# Side-chain edits in a minibinder for a HIRAN domain-containing protein

Target, a HIRAN domain-containing protein from Mortierellaceae (possibly a single domain of it): MKQAGPPTIPKSIKRFISIDYYDKLDAAGKEIYLKGVKDAVEKLDEMAENILVDKYTSLNLAPFAMDITFVGMQFRGRHAFRESDVVTLERDFLNEYDEYAVKVLVEKGGQKVHVAYVTKDDAKALRRYRDFEKAPLQFLKIFPQSARYRITIQ

Starting minibinder, 72 residues: NNDDDGGEDEKRKRELVAPFTPMFEAVEQPILDKIAKLKKNGEMTEEKRIYLTANLHAVAFYSEEEFAKILQ

Predicted starting complex, target first:
């Protein structure tokens, strides 16, 4: 492959680079740097768009309840949910498969144990409510491979 | 040239940018964690260092620009 010279900085990412750092890189390093900026900006654009949608819908929020479903217990110790469980939700921002993933934690022996996930669809719906992790959860019902809870968002 | 509504303007600005703070933290912290892991394991290469440095620069400048747009 020919080395034609330093790559051209795309206009769409030019404002997101450190010119001082970039200028010190060789041509191969410059290509890696520009890809790194482009990849990060694309991810940030996607997330910023989702936040603007969530901000718009959250301005109309009134207190309400919704039913959510927990799944995946068969892969995490087969926890059988009970009304006495102390359950909390935690966002899993680094999930490789779903950036909106929500972990279900149950308190066992003073420790929080990750026993399930909220379903993809319910987790996506919850993302618009900043404080859903603090919202009360009410046990409703269990099924062979899922559990249903009611979350009240205030 | 300061606005006399400084307290209310500051509250409004915080409310406008508040939804973005978790996004920047959620993107930045994993990058920092990955850098630390690669250094600890002796697996950092020059290419990975450049790429992850680029990611951090982009997050920093992206947040600065988005806040400027929102606040103006």
């Amino acid at each position: 492959m020919k080395q034609a010279g330093p790559p051209t900085i795309p206009k769409s990412i030019k404002r997101f680079i450190s010119i001082d750092y970039y200028d010190k890189l060789d041509a191969a390093g410059k290509e890696i740097y520009l890809k790194g900026v482009k990849d990060a900006v694309e991810k940030l654009d996607e997330m910023a768009e989702n936040i603007l949608v969530d901000k718009y819908t959250s301005l109309n929020l009134a207190p309400f309840a919704m039913d959510i479903t927990f799944v995946g217990m068969q892969f995490r110790g087969r926890h059988a949910f009970r009304e006495s469980d102390v359950v909390t939700l935690e966002r899993d921002f680094l999930n490789e498969y779903d950036e909106y993933a929500v972990k279900v934690l149950v308190e066992k022996g003073g420790q929080k144990v990750h026993v399930a996930y909220v379903t993809k669809d319910d987790a996506k719906a919850l993302r618009r409510y900043r404080d859903f992790e603090k919202a009360p959860l009410q046990f409703l019902k269990i099924f062979p491979q899922s559990a249903r809870y009611r979350i009240t968002i205030q | 040239n300061n606005d006399d509504d400084g307290g209310e303007d500051e509250k409004r600005k915080r409310e406008l940018v508040a939804p973005f703070t978790p996004m920047f933290e959620a993107v930045e912290q994993p990058i920092l964690d990955k850098i630390a892991k690669l250094k600890k394991n002796g697996e950092m290469t020059e290419e990975k260092r450049i790429y992850l440095t680029a990611n951090l620069h982009a997050v920093a400048f992206y947040s600065e620009e988005e806040f400027a747009k929102i606040l103006q």

The site was a largely helical surface, addressed by two binder helices. The first lay against target Leu44, Met47, Ala48 and Ile51. The second crossed target Ile32, Tyr33, Gly36 and Val37 and extended to Arg15, Phe16 and Ser18.

All structures and binding effects described here were computed rather than measured. Each design edited the binder and was compared with the reference, the best design up to that point, initially the starting sequence.

## Phe20Leu/Glu47Met

Phe20Leu/Glu47Met left predicted binding about the same, and the reference was kept. The pose shifted, and the smaller leucine lost the ring's packing against target Ala48 and Ile51. Methionine rested on target Ile32 as glutamate had, suggesting that this contact needed no charge.

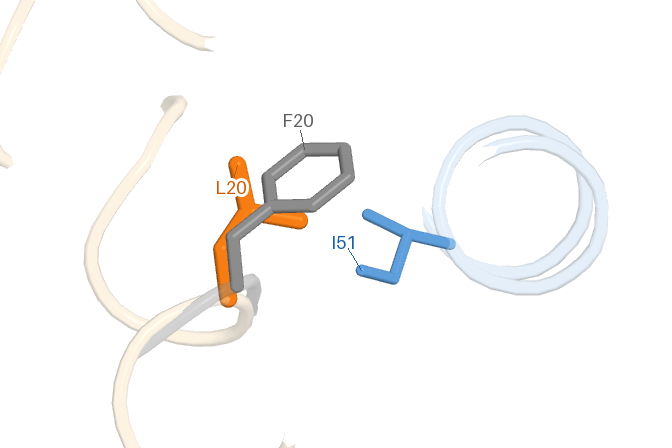
Phe20Leu near target Ile51, with the old side chain in gray, the new one in orange and the target in blue. These views use one predicted model apiece and draw its polar contacts as dashes; the discussion ignores those that don't recur across predictions.

## Met23Phe/Glu65Arg

The calculation was indifferent to Met23Phe/Glu65Arg, so neither edit was retained. In a shifted pose, binder Phe23 kept methionine's contact with target Met47 but exchanged Ala48 and Ile51 for Leu44. Reversing the charge at binder position 65 broke its salt bridge to target Arg15. Binder Glu66 took over that bridge, perhaps compensating.

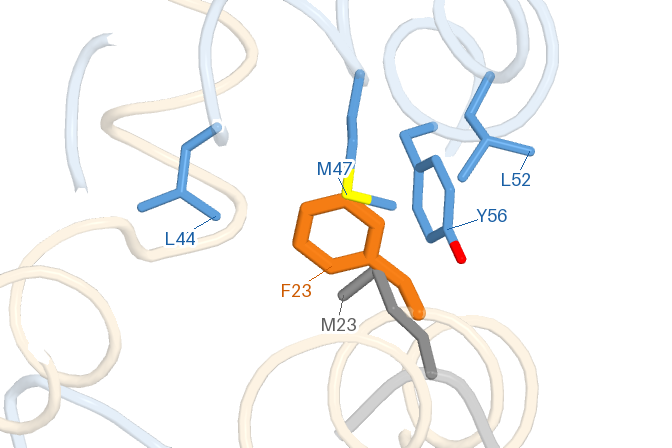
Met23Phe with target Leu44, Met47, Leu52 and Tyr56.

## Leu16Phe/Ala54Met

Leu16Phe/Ala54Met was expected to reduce affinity sharply and was discarded. No reliable complex emerged. Binder Leu16 had only grazed target Lys55, whereas binder Ala54 had nestled against target Tyr33, Gly36 and Val37. Glycine lets a neighboring helix approach closely, so methionine may have lacked room.

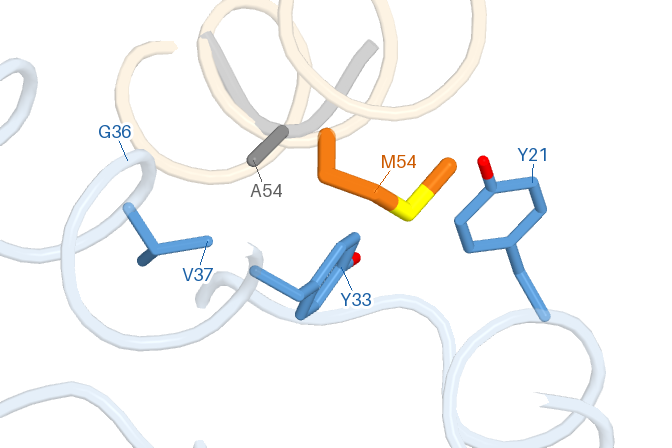
Ala54Met with target Tyr21, Tyr33, Gly36 and Val37.

## Tyr51Trp/Ala54Leu

Tyr51Trp/Ala54Leu was strongly disfavored by the calculation and dropped. Its placement was uncertain. Binder Tyr51 had covered target Ile32, Lys35 and Gly36 and hydrogen-bonded to Asp39. Tryptophan lacks that hydroxyl, and leucine added bulk near target Gly36, so either edit could have spoiled the fit.

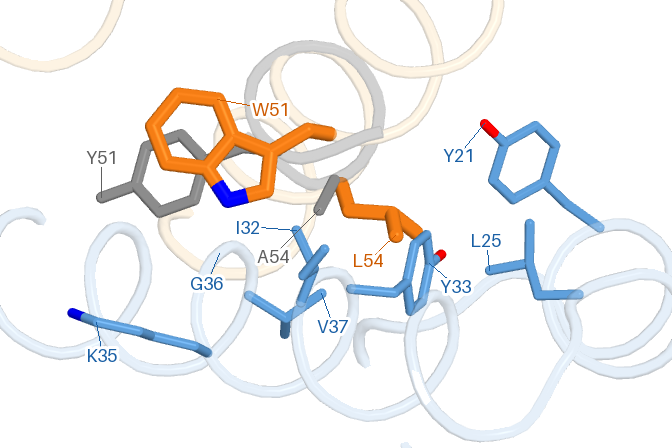
Tyr51Trp/Ala54Leu with target Ile32, Tyr33, Lys35, Gly36 and Val37.

## Val27Met/Ala54Trp

With Val27Met/Ala54Trp, predicted binding was far weaker, and the reference stood. The binder could not be docked with confidence. Its Val27 had contacted target Leu44 and Met47, and methionine at least preserved nonpolar character. Crowding by tryptophan in alanine's place seemed the likelier cause.

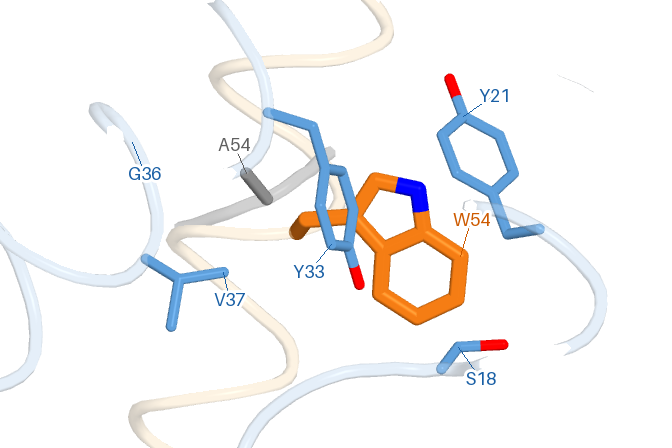
Ala54Trp with target Tyr21, Tyr33, Gly36 and Val37.

## Glu15Asp/Arg49Phe

Glu15Asp/Arg49Phe made little difference to predicted affinity and was not adopted. Neither acid at binder position 15 engaged the target consistently, and phenylalanine merely brushed target Tyr21, as arginine had. Both positions appeared too peripheral for these edits to matter.

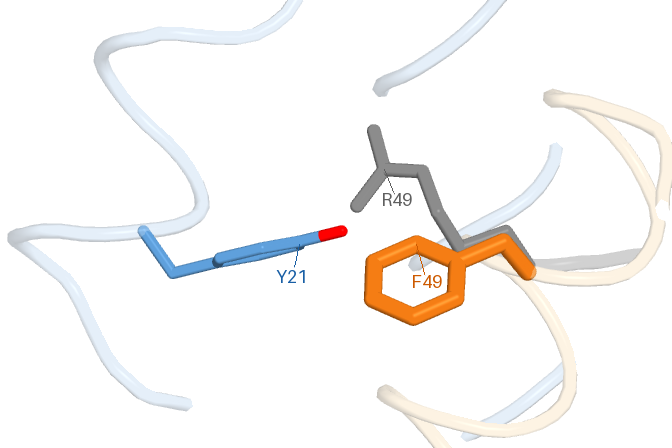
Arg49Phe near target Tyr21.

## Ile50Ser/Ala58Asp

Ile50Ser/Ala58Asp was predicted to diminish binding greatly and was set aside. It yielded no dependable pose. Binder Ile50 had packed against target Leu25, Ile32 and Tyr33, and binder Ala58 against target Val37. Serine removed nonpolar surface while aspartate brought charge to a hydrophobic contact, both plausible costs.

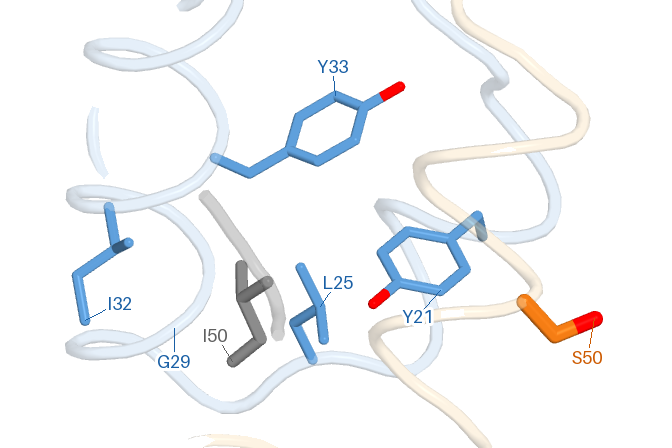
Ile50Ser with target Leu25, Gly29, Ile32 and Tyr33.

## Phe24Gln/Phe61Asn

Phe24Gln/Phe61Asn was expected to enhance affinity and became the reference. Binder Phe61 had lain against target Phe16, Ile17 and Ser18. Asparagine still touched Phe16 and added hydrogen bonds to the backbone of Phe16 and Ile17, so an amide may have suited this exposed main chain better.

Glutamine gave up the ring's contact with target Leu44. The pose also shifted, and binder Glu66 formed a salt bridge with target Arg15, leaving several possible contributors.

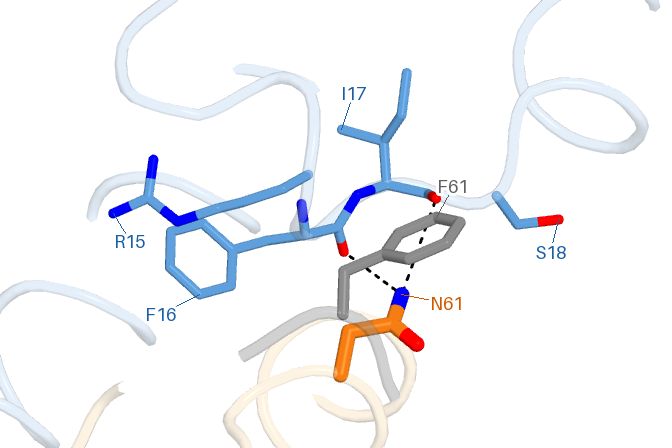
Phe61Asn with target Arg15, Phe16, Ile17 and Ser18.

## Val27Glu/Tyr51Thr

Predicted binding was much weaker for Val27Glu/Tyr51Thr, which was not kept. No convincing pose was found. Glutamate introduced charge where valine had met target Leu44 and Met47, and threonine was probably too short to reproduce tyrosine's packing or reach target Asp39.

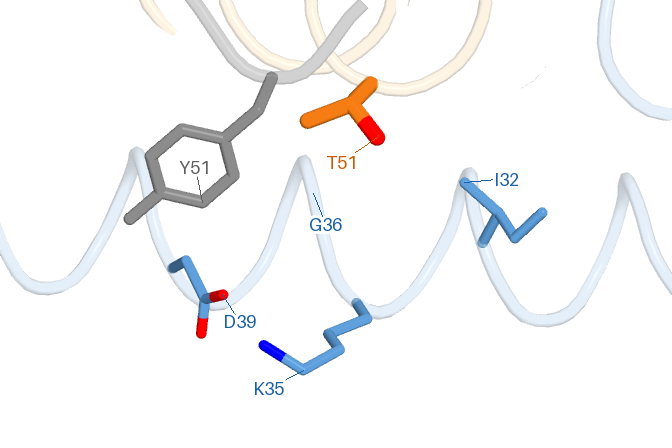
Tyr51Thr with target Ile32, Lys35, Gly36 and Asp39.

## His57Arg/Phe67Glu

The calculation heavily disfavored His57Arg/Phe67Glu, leaving the reference in place. The binder adopted a different pose. Arginine hydrogen-bonded to target Ser18 and touched Tyr21, but lost histidine's packing and hydrogen bond with target Tyr33. Glutamate abandoned phenylalanine's contact with target Ala48. Either loss might have mattered.

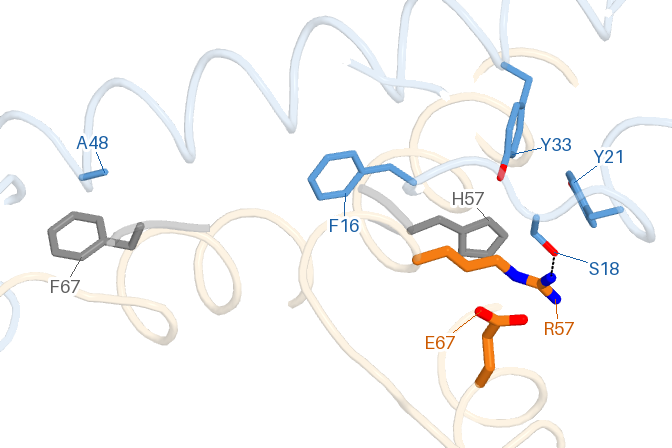
His57Arg/Phe67Glu with target Ser18, Tyr21, Tyr33 and Ala48.

## Pro19Ala/Gln24Phe

Pro19Ala/Gln24Phe was predicted to boost binding and became the reference, with Asn61 carried along. The restored binder Phe24 packed against target Leu44 again. Alanine only skimmed target Ile51, which proline had contacted, but the pose shifted and binder Phe20 settled against target Ala48, Ile51 and Leu52.

Binder Glu66 lost its bridge to target Arg15, so better hydrophobic packing was the more plausible benefit. Removing proline may have relaxed the first helix, although the edits were not tested separately.

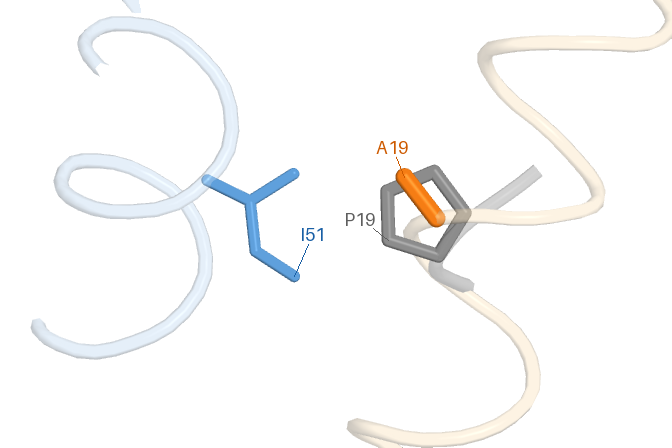
Pro19Ala near target Ile51.

## Ala19Ser/Phe20Trp

Ala19Ser/Phe20Trp was expected to reduce affinity and was not retained. Serine, like alanine, made only glancing contact with target Ile51. In the shifted pose, tryptophan kept target Ala48 and Ile51 but missed Leu52, suggesting that the larger ring fitted less well.

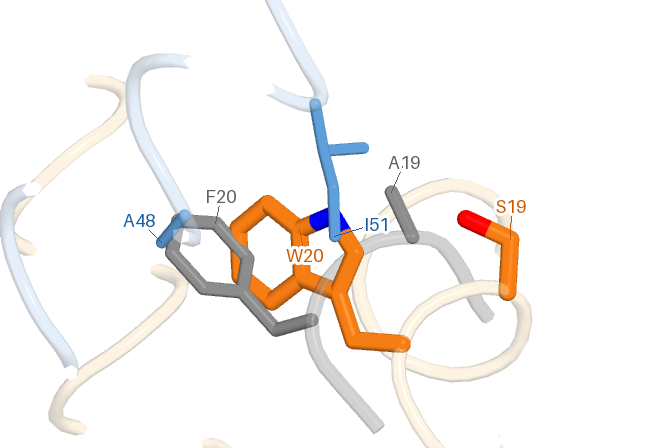
Ala19Ser/Phe20Trp with target Ala48 and Ile51.

## Ile50Trp/Ala58Trp

For Ile50Trp/Ala58Trp, predicted binding was far weaker, and the reference remained. The complex could not be modelled reliably. Isoleucine had fitted among target Leu25, Gly29, Ile32 and Tyr33, and alanine against target Val37. The tryptophans, though hydrophobic, probably overfilled one or both spaces.

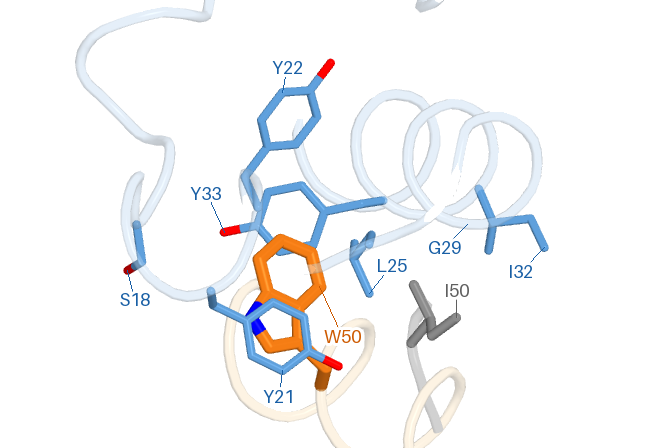
Ile50Trp with target Tyr21, Leu25, Gly29, Ile32 and Tyr33.

## Phe20Lys/Glu66Ser

Phe20Lys/Glu66Ser was disfavored by the calculation and dropped. Lysine made no lasting contact, vacating the nonpolar patch at target Ala48, Ile51 and Leu52, a likely cost. Serine exchanged glutamate's salt bridge with target Arg128 for a hydrogen bond to target Arg15. The pose shifted, and binder Glu65 lost its own bridge to that residue.

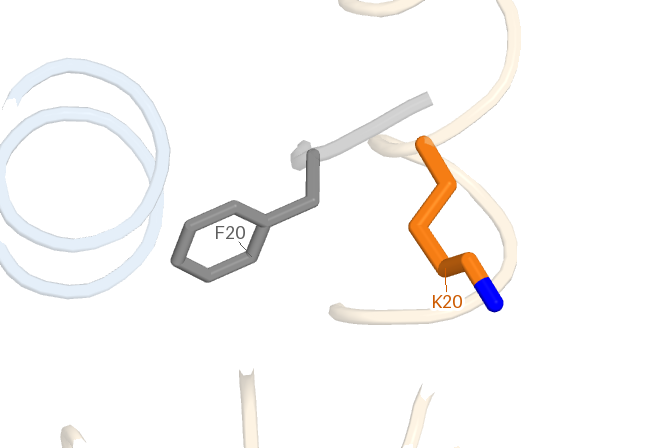
Phe20Lys, with no target residue near enough to be drawn.

## Asn55Ser/Glu66Leu

Asn55Ser/Glu66Leu left expected affinity essentially unchanged and was not carried forward. Serine lost asparagine's hydrogen bond to the backbone of target Gly36, and leucine lost the salt bridge to target Arg128. Neither bond appeared essential, perhaps because polar groups can interact with water instead.

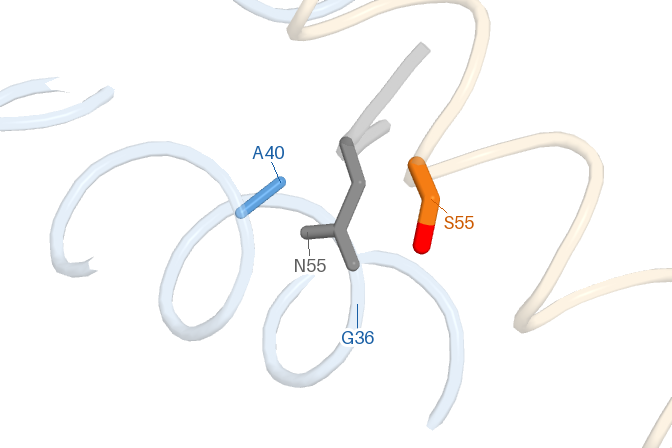
Asn55Ser with target Gly36 and Ala40.

## His57Phe/Tyr62Asn

His57Phe/Tyr62Asn was predicted to diminish binding severely and was discarded. Phenylalanine still lay against target Ser18 and Tyr21 but could not make histidine's hydrogen bonds to target Ser18 and Tyr33. Asparagine kept target Phe16 and Leu44 but lost tyrosine's contacts with Val41 and Asp45. A new backbone hydrogen bond to target Arg130, in a shifted pose, apparently did not compensate.

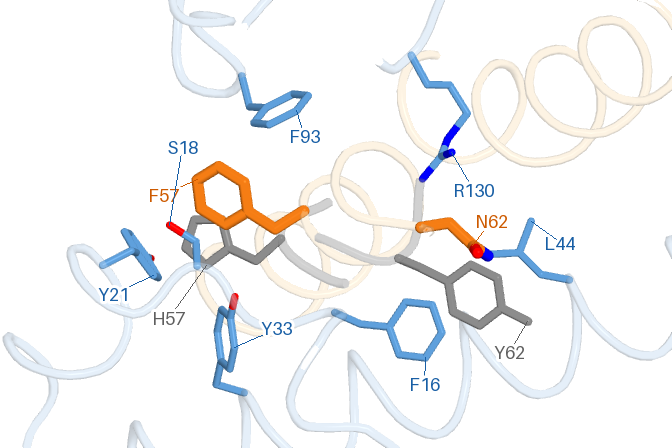
His57Phe/Tyr62Asn with target Phe16, Ser18, Tyr21, Tyr33, Leu44 and Arg130.

## Arg12Met/Tyr62Phe

Predicted binding was comparable with Arg12Met/Tyr62Phe, so the reference held. Methionine contacted target Tyr56, whereas arginine had touched target Phe64. Phenylalanine lost tyrosine's hydrogen bond to target Asp45 but packed against target Phe16, Leu44, Asp45 and Ala48. The ring therefore seemed more important than its hydroxyl.

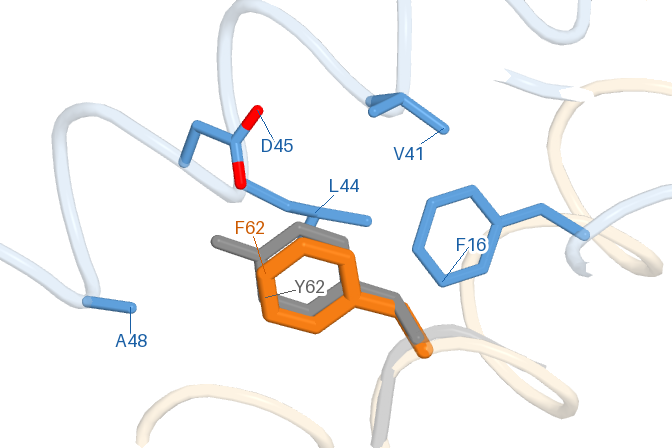
Tyr62Phe with target Phe16, Val41, Leu44, Asp45 and Ala48.

## Ala54Phe/His57Ile

Ala54Phe/His57Ile was strongly disfavored by the calculation and not adopted. No trustworthy pose resulted. Phenylalanine probably crowded the space alanine had occupied against target Tyr33 and Gly36, while isoleucine could not supply histidine's hydrogen bonds to target Ser18 and Tyr33.

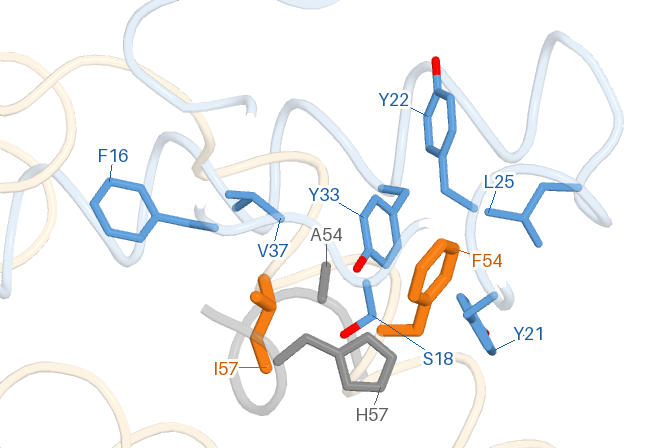
Ala54Phe/His57Ile with target Ser18, Tyr21, Tyr33 and Val37.

## Phe20Tyr/Ile70Phe

Phe20Tyr/Ile70Phe was expected to reduce affinity, and the reference was kept. In a shifted pose, tyrosine retained target Ala48 and Ile51 but lost Leu52. Unlike isoleucine, binder Phe70 reached the target, at Asp45, Ala48, Glu49 and Leu52. The edited side chains may have competed for that surface, but the contacts alone did not explain the result.

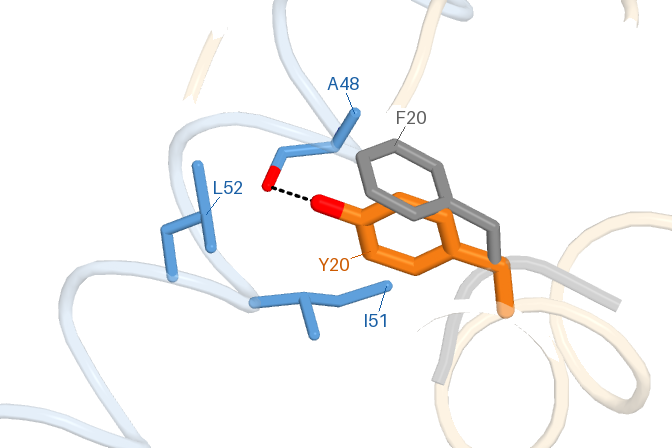
Phe20Tyr with target Ala48, Ile51 and Leu52.

## What the target wants from a binder

The best design overall came from Pro19Ala/Gln24Phe. It differed from the start by Pro19Ala/Phe61Asn and had stronger predicted binding, with a confidently modelled interface.

Final sequence: NNDDDGGEDEKRKRELVAAFTPMFEAVEQPILDKIAKLKKNGEMTEEKRIYLTANLHAVANYSEEEFAKILQ

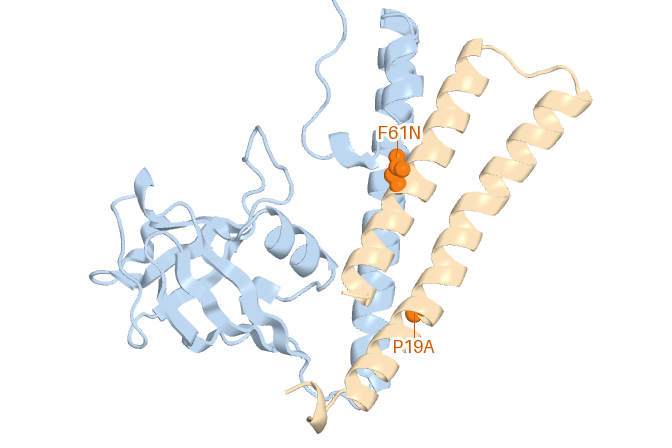
The final complex, with the target in pale blue, the binder in pale orange and side chains that differ from the start as orange spheres.

Because edits came in pairs, preferences at single positions remained inferences. On the binder's first helix, the predictions favored nonpolar coverage of the target surface from Leu44 to Leu52, supplied by binder Phe20, Met23, Phe24 and Val27, with alanine at position 19. Leucine was tolerated at position 20 in the starting design, but once phenylalanine there reached target Leu52, designs with tryptophan, tyrosine or lysine were disfavored.

On the second helix, the predictions favored a close fit: medium-sized, nonpolar Ile50 against target Leu25, Ile32 and Tyr33, small Ala54 over target Gly36, and small Ala58 against target Val37. An aromatic ring, tyrosine or phenylalanine, suited binder position 62. Favored polar pairings joined binder Tyr51 to target Asp39, binder His57 to target Ser18 and Tyr33, and binder Asn61 to the backbone of target Phe16. Individual salt bridges at the edge appeared more negotiable.

The predictions argued against enlarging binder Ala54, placing acids at binder positions 27 or 58, making position 50 much smaller or larger, and replacing binder Tyr51 or His57.